# Nanobody variants against Reichenbachiella nitric oxide dioxygenase

The target is nitric oxide dioxygenase from Reichenbachiella: MTNTVAITPYNKKLVRATFWMVEPKADEAAEIFYTKLFEMSPELRPLFKGNMRDQGKRMMEMLSTVVKGLNTLDVLAPLVRSMGRRHVNYGIKTEHYNMAAAALMYSLKEELQENWNEEVESAWLEVYQTVSDIMQSA

The starting nanobody, numbered sequentially rather than by an antibody scheme: QLQLVESGGGLVQAGGSMRLSCAASGSIFVLRSGWHRQAPGKQRELVAAITRVTTTYDDSVKGRFTISRDNTKNTVYLQMNSLKVEDTAVYYCARDAVSNYFATTYWGQGTQVTVSS

Predicted structure:
Amino acid sequence: MTNTVAITPYNKKLVRATFWMVEPKADEAAEIFYTKLFEMSPELRPLFKGNMRDQGKRMMEMLSTVVKGLNTLDVLAPLVRSMGRRHVNYGIKTEHYNMAAAALMYSLKEELQENWNEEVESAWLEVYQTVSDIMQSA
Amino acid sequence: QLQLVESGGGLVQAGGSMRLSCAASGSIFVLRSGWHRQAPGKQRELVAAITRVTTTYDDSVKGRFTISRDNTKNTVYLQMNSLKVEDTAVYYCARDAVSNYFATTYWGQGTQVTVSS
């Protein structure tokens, strides 16, 4: 049974608006994210095989899909759960999702500059927590 | 920056009940909360965890323990029923949080639970 998790309409609006600002710089955002993530969690680096630029593009495409589908997360849940199962197979644990939350907030802060504040951060954390919980429920 | 206040615990007879509480103070986004326990000479083990979407229990406590939360008080609870001598341990509240672009697990001081036969 898929749980419906409510993200407030206001927070959905904040995430969409700020993601729109980041999207033209998606490659840069992904680079900052992985740099910060591997700084916190060097043990994750060997799990990422292949071209990191391509990995960054896939990550940003998934993020875009999630952000654009915030009103239909229950429809997206099978895709999100499938991604979570792949992460378990790679050895990704709960602590790594927490570190990824911090790395994502850092990347967004660096990209958004004056458009980043506590309200925007809280909105992104709510979205991230919701998606992360679905991924880890696999 | 996150301060945890654990309460509850103490001595209880087998078959009895007890509720542990863990209130968090501070303006910090908490991703996941849980309870771990450590009996003498054993490793700390997860007992129960709760997120916005899921709850998880160790097999040894399923049906007897219930984890819950009150977000308005930023507090997590562990209701322990049908207690057994084997449940005797120090119980630690754990809160996973992100603050200042760092991921940290905050731990409570630990609360002794002793179940007598």
């Amino acid at each position: 049974m898929t749980n419906t998790v409510a993200i407030t309409p206001y927070n959905k609006k904040l995430v969409r608006a700020t993601f729109w600002m980041v999207e033209p710089k998606a490659d840069e955002a992904a680079e900052i994210f992985y740099t910060k993530l591997f700084e916190m969690s060097p043990e994750l680096r060997p799990l990422f095989k292949g071209n990191m630029r391509d990995q960054g593009k896939r990550m940003m495409e998934m993020l875009s899909t999630v952000v654009k589908g915030l009103n239909t997360l229950d429809v997206l849940a099978p895709l999100v759960r499938s991604m979570g199962r792949r992460h378990v197979n790679y050895g990704i644990k709960t602590e790594h999702y927490n570190m990824a939350a911090a790395a994502l907030m850092y990347s967004l802060k660096e990209e958004l500059q004056e458009n980043w504040n506590e309200e925007v951060e809280s909105a992104w954390l709510e979205v991230y927590q919701t998606v992360s919980d679905i991924m880890q429920s696999a | 920056q996150l301060q945890l206040v654990e309460s509850g615990g103490g001595l209880v007879q087998a078959g009895g009940s007890m509720r542990l509480s863990c209130a968090a103070s501070g303006s910090i986004f908490v991703l996941r909360s849980g309870w771990h326990r450590q009996a003498p000479g054993k490793q700390r083990e997860l007992v129960a965890a709760i997120t916005r979407v899921t709850t998880t229990y160790d097999d040894s406590v399923k049906g007897r323990f219930t984890i819950s939360r009150d977000n308005t008080k930023n507090t997590v609870y562990l209701q322990m029923n049908s207690l057994k001598v084997e449940d005797t341990a120090v119980y630690y509240c754990a809160r996973d949080a992100v603050s200042n672009y760092f991921a940290t697990t905050y731990w409570g001081q630990g609360t002794q639970v002793t179940v007598s036969s």

All structures and effects on binding described here are computed by a model, not measured.

## Positions across the CDR loops

Step 1 makes two mutations in the binder, Val53Tyr in CDR2 and Ala103Met in CDR3. Val53 rests against target Asp133, and Ala103 against target Asn98 and Met99. Predicted affinity decreases, so the starting design remains the running best. The variant cannot be placed reliably on the target. Either larger side chain may crowd its site, but their effects are not separated.

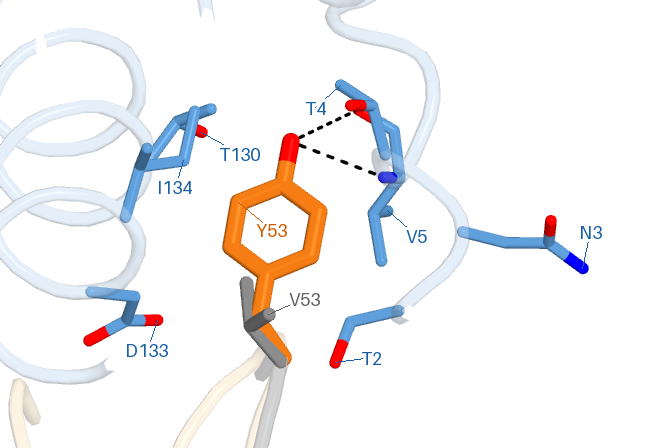
Val53Tyr near target Val5, Asp133 and Ile134, with the old side chain gray, the new one orange and target residues blue. Dashes in these pictures mark polar contacts in a single prediction; the description keeps to bonds found in a majority of the models.

Step 2 tries Val30Ser in CDR1, where the valine's backbone hydrogen-bonds to target Gln129. Again predicted affinity decreases, and the binding geometry is uncertain. Serine has the same backbone groups, so the branched valine may matter for holding the loop in shape.

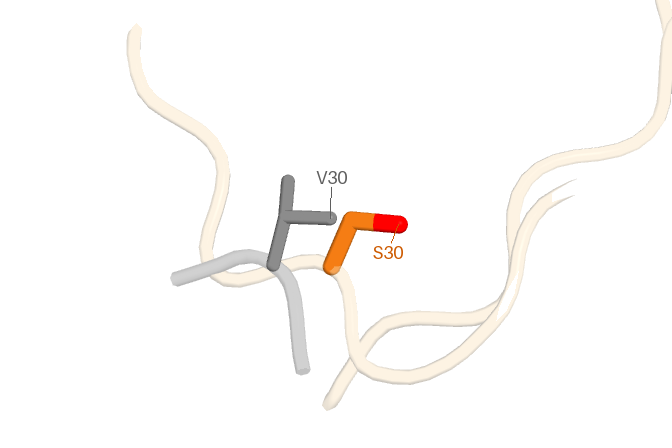
Val30Ser, with no target residue close enough to be drawn.

Step 3 introduces Phe102Lys in CDR3, replacing a ring that only grazes target Ala102. Predicted affinity increases, and this variant becomes the running best. Lysine makes equally little contact, so the contacts do not explain the gain. A charged side chain may simply suit the interface's edge better.

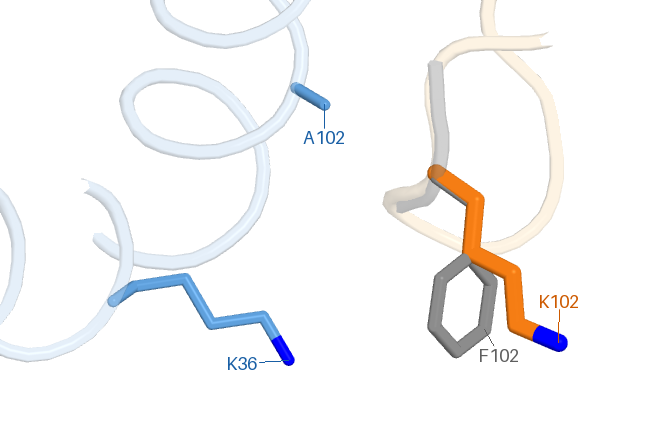
Phe102Lys beside target Lys36 and Ala102.

Step 4 adds Ile28Ala in CDR1 and Tyr57Lys in CDR2, at positions with no lasting target contact. The pair increases predicted affinity, and both are carried forward. Neither new residue engages the target, although binder Arg69 gains a hydrogen bond to the backbone of target Asn3. The benefit is presumably indirect and cannot be assigned to either mutation.

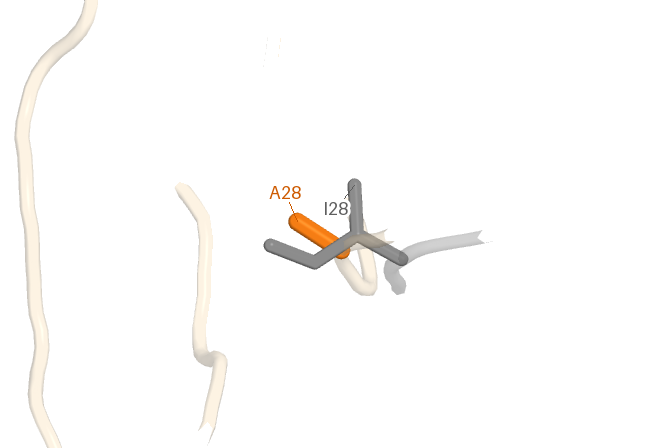
Ile28Ala, with no target residue near enough to show.

## Around target Asp133 and Asn98

Step 5 makes Thr51Gly in CDR2. The threonine lies against target Asp133 and hydrogen-bonds to it. Predicted affinity increases greatly, giving a new running best. Gly51 hardly reaches Asp133, but that target residue gains a salt bridge with binder Arg32 and a hydrogen bond from the backbone of binder Thr54. Binder Leu31 also meets target Ala101, while the Arg69 bond disappears. Removing the side chain probably lets the loops settle around the aspartate: a residue can make a contact while obstructing better ones.

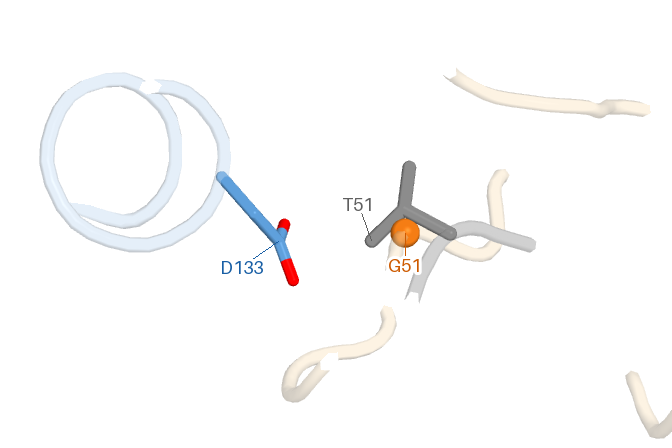
Thr51Gly beside target Asp133.

Step 6 combines Arg32Phe in CDR1 with Asp96Arg in CDR3. Arg32 pairs with target Asp133 and touches target Gln136, while Asp96 contacts and hydrogen-bonds to target Asn98. There is a large decrease in predicted affinity, and no dependable pose emerges. Phenylalanine cannot form the salt bridge, and arginine at 96 reverses the charge and adds bulk, so either could be responsible.

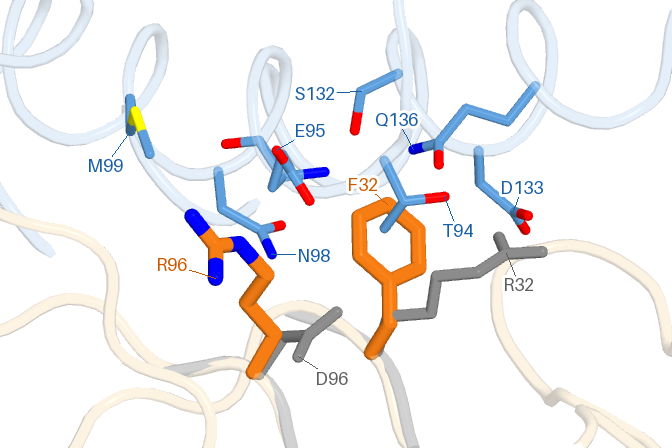
Asp96Arg and Arg32Phe laid onto the earlier design's pose, near target Asn98, Asp133 and Gln136.

Step 7 changes that same partner of target Asp133 on its own, with Arg32Lys. Predicted affinity is about unchanged, and the running best keeps arginine. The lysine only brushes target Thr94 and Gln136, and binder Leu31 loses target Ala101. Neither that contact nor the salt bridge therefore appears essential, at least while position 32 stays positive.

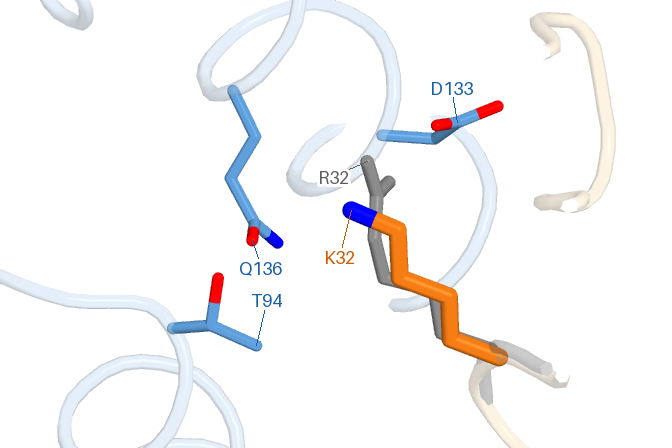
Arg32Lys among target Thr94, Asp133 and Gln136.

## The helical face around target Tyr106 and Gln129

Step 8 pairs Arg32Lys with Tyr101Asp in CDR3. Arg32 contacts target Asp133 and Gln136; Tyr101 nestles against target Met105, Tyr106 and Lys109 and hydrogen-bonds to target Trp116. Predicted affinity decreases. Lys32 now hydrogen-bonds to target Gln136, while Asp101 forms a salt bridge with target Lys36 and retains only Tyr106 of the ring's partners. Since Arg32Lys alone is neutral, the lost ring is the likelier cause.

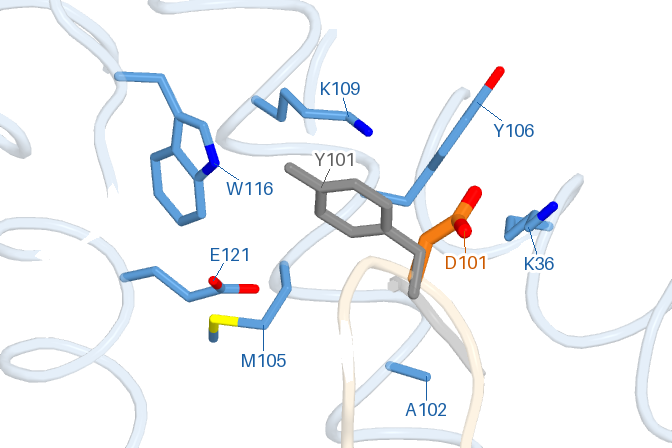
Tyr101Asp with target Lys36, Met105, Tyr106, Lys109 and Trp116.

Step 9 tests Leu31Ile in CDR1. Leucine fits against target Asn98, Ala101 and Gln129, and its backbone hydrogen-bonds to Gln129. The swap decreases predicted affinity. Isoleucine keeps the backbone bond but none of the packing. The two residues are isomers, so the position of the branch probably determines the fit.

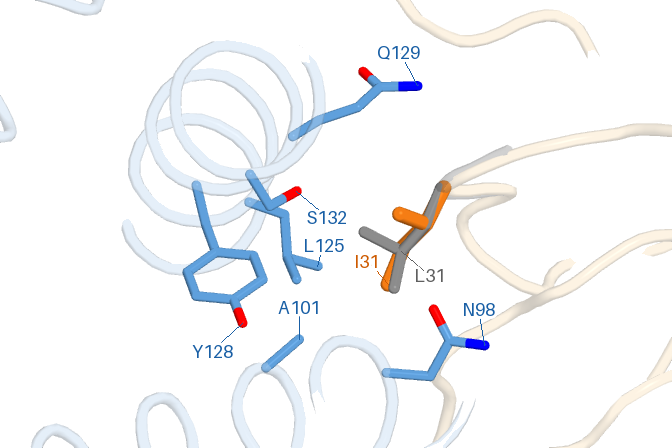
Leu31Ile near target Asn98, Ala101 and Gln129.

Step 10 makes Tyr101Asp alone, replacing the ring that meets target Met105, Tyr106, Lys109 and Trp116. Predicted affinity decreases, supporting the reading of step 8. Aspartate touches only target Tyr106, and a short, charged group probably covers this largely nonpolar patch poorly.

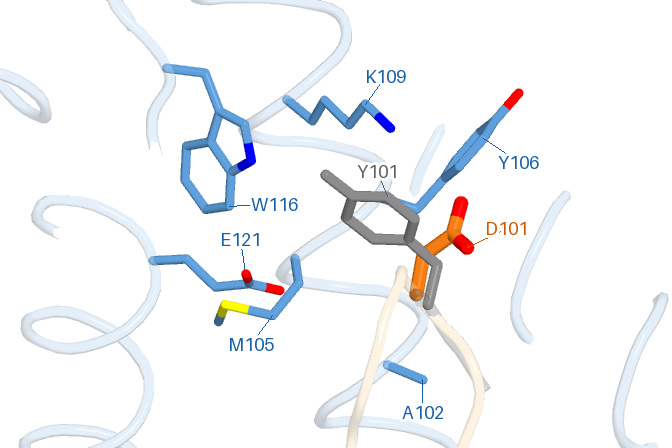
Tyr101Asp near target Met105, Tyr106, Lys109 and Trp116.

Step 11 joins Leu31Ser and Tyr101Leu. Leu31 lies against target Asn98, Ala101 and Gln129, and Tyr101 covers the patch around target Tyr106. Predicted affinity decreases sharply. Ser31 hydrogen-bonds to target Asn98 and touches Gln129, while Leu101 reaches only target Met105 and Tyr106. Binder Val30 and Arg52 lose hydrogen bonds to target Gln129, and binder Asp96 loses its bond to target Asn98, as new contacts form near the target's N-terminus. Shrinking both side chains may shift the whole binder, though each mutation's share is unknown.

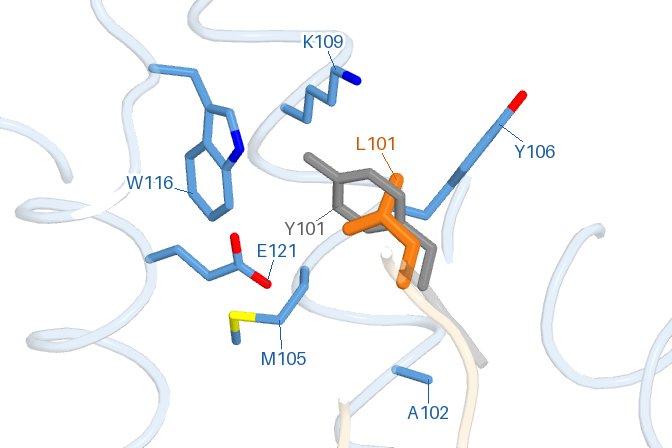
Tyr101Leu beside target Met105, Tyr106, Lys109 and Trp116.

Step 12, Tyr101Phe, removes the hydroxyl from the residue that hydrogen-bonds to target Trp116. Predicted affinity holds roughly steady, and tyrosine stays in the running best. Phenylalanine sits against target Met105, Tyr106, Lys109 and Trp116, suggesting that the ring matters more than the hydrogen bond.

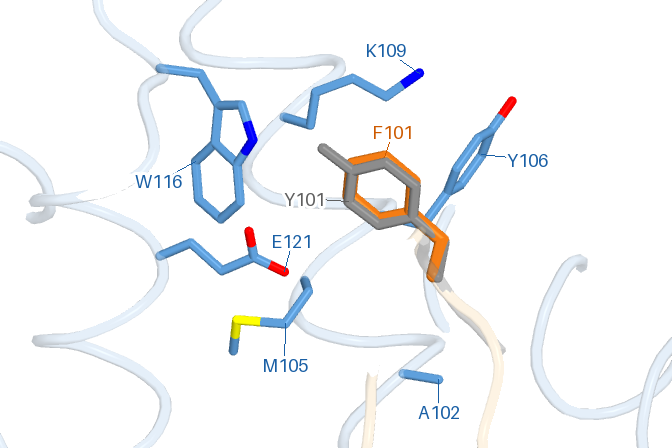
Tyr101Phe among target Met105, Tyr106, Lys109 and Trp116.

Step 13, Tyr101Ser, offers the same patch a hydroxyl without a ring. The result is a decrease in predicted affinity. Serine touches target Met105 and Tyr106, and its backbone bonds to target Glu121, but it misses target Lys109 and Trp116. Binder Val98 also loses target Ala102. Every variant at binder position 101 fits a preference for an aromatic ring that spans the patch.

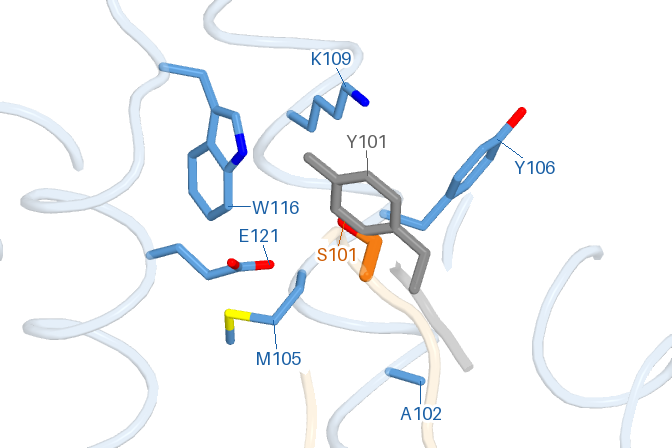
Tyr101Ser with target Met105, Tyr106, Trp116 and Glu121.

## The target helix from Ser122 to Ser137

Step 14 makes Arg52His and Thr54Tyr in CDR2. Arg52 forms a salt bridge with target Glu126 and hydrogen bonds with target Val5, Gln129, Thr130 and Asp133. Thr54 bonds to target Asp133 and touches Ser137. Together the mutations decrease predicted affinity. His52 still touches target Gln129 and Thr130, but its only remaining polar link is the backbone bond to Asp133. Tyr54 gives up a side-chain bond to target Asp133 and reaches target Met1, Arg81 and Ile134. The new contacts plausibly fail to repay the lost polar network, but neither mutation is tested alone.

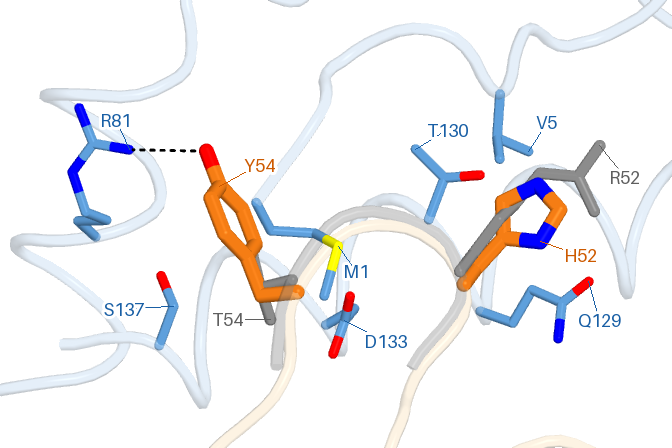
Arg52His and Thr54Tyr near target Val5, Arg81, Gln129, Thr130 and Asp133.

Step 15 combines Phe29Arg in CDR1 with Lys102Phe. Phe29 lies across target Leu125, Glu126 and Gln129, while Lys102 skims target Ala102. Predicted affinity decreases steeply. Arg29 forms a salt bridge with target Glu118, bonds to target Ser122 and still touches Leu125, while Phe102 remains peripheral. Binder Leu31 and Arg52 lose hydrogen bonds to target Gln129, and binder Thr54 loses its backbone bond to target Asp133. Reversing step 3 probably accounts for some of the loss, and removing the ring at 29 may add to it.

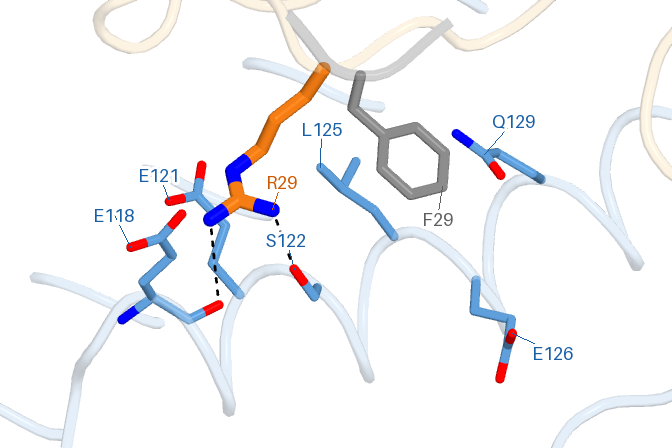
Phe29Arg among target Glu118, Ser122, Leu125, Glu126 and Gln129.

## The surface beside target Asn98

Step 16 places Ala103Pro in CDR3, where alanine contacts target Asn98 and Met99. Predicted affinity decreases. Proline keeps both contacts and adds target Met40, but binder Val98 loses target Leu125. Its rigid backbone may bend the loop away from a better fit.

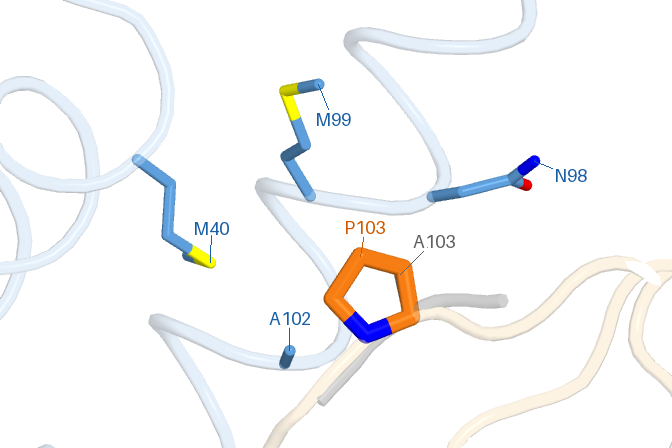
Ala103Pro beside target Met40, Asn98 and Met99.

Step 17 tries Leu31Tyr, enlarging the side chain that meets target Asn98, Ala101 and Gln129. A large decrease in predicted affinity follows. Tyrosine keeps the backbone bond and touches target Ala101, Leu125, Tyr128 and Gln129, but both it and binder Asp96 lose contact with target Asn98. The ring may prop this region apart. Along with the isoleucine and serine variants, this suggests a site suited to leucine's size and shape.

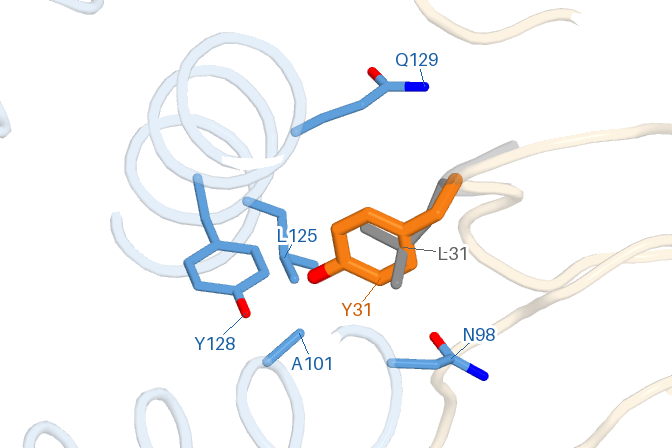
Leu31Tyr near target Asn98, Ala101, Leu125, Tyr128 and Gln129.

## The whole interface

The best design overall is the running best from step 5, carrying Ile28Ala, Thr51Gly, Tyr57Lys and Phe102Lys. Its predicted affinity is far higher than the starting design's, and its interface is modelled with confidence.

Its sequence is: QLQLVESGGGLVQAGGSMRLSCAASGSAFVLRSGWHRQAPGKQRELVAAIGRVTTTKDDSVKGRFTISRDNTKNTVYLQMNSLKVEDTAVYYCARDAVSNYKATTYWGQGTQVTVSS

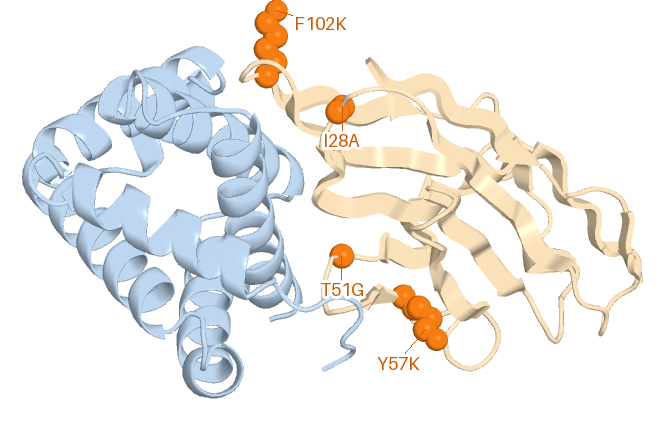
The final complex, with the target pale blue, the binder pale orange and side chains that differ from the start as orange spheres.

The predictions favor a binder that lays well-fitted nonpolar side chains across the target's helices. Binder position 101 prefers tyrosine or phenylalanine against target Met105, Tyr106, Lys109 and Trp116, and position 31 prefers leucine between target Asn98 and Gln129. Valine at 30 and alanine at 103 fare better than their tested replacements. Phenylalanine at 29 probably helps too, though it is changed only in a pair.

Around target Asp133, the predictions favor glycine at binder position 51, with the backbone of residues 52 to 54 hydrogen-bonding to the aspartate. Position 32 accepts arginine or lysine, and the peripheral position 102 prefers lysine to phenylalanine. Paired mutations support keeping the polar contacts of binder Arg52, Thr54 and Asp96, and retaining Ala28 with Lys57.

The changes to avoid, by these predictions, are removing the ring at binder position 101, reshaping Leu31, putting proline at 103 and disrupting the hydrogen bonds to target Asn98, Gln129 and Asp133, even when a mutation offers new contacts in exchange.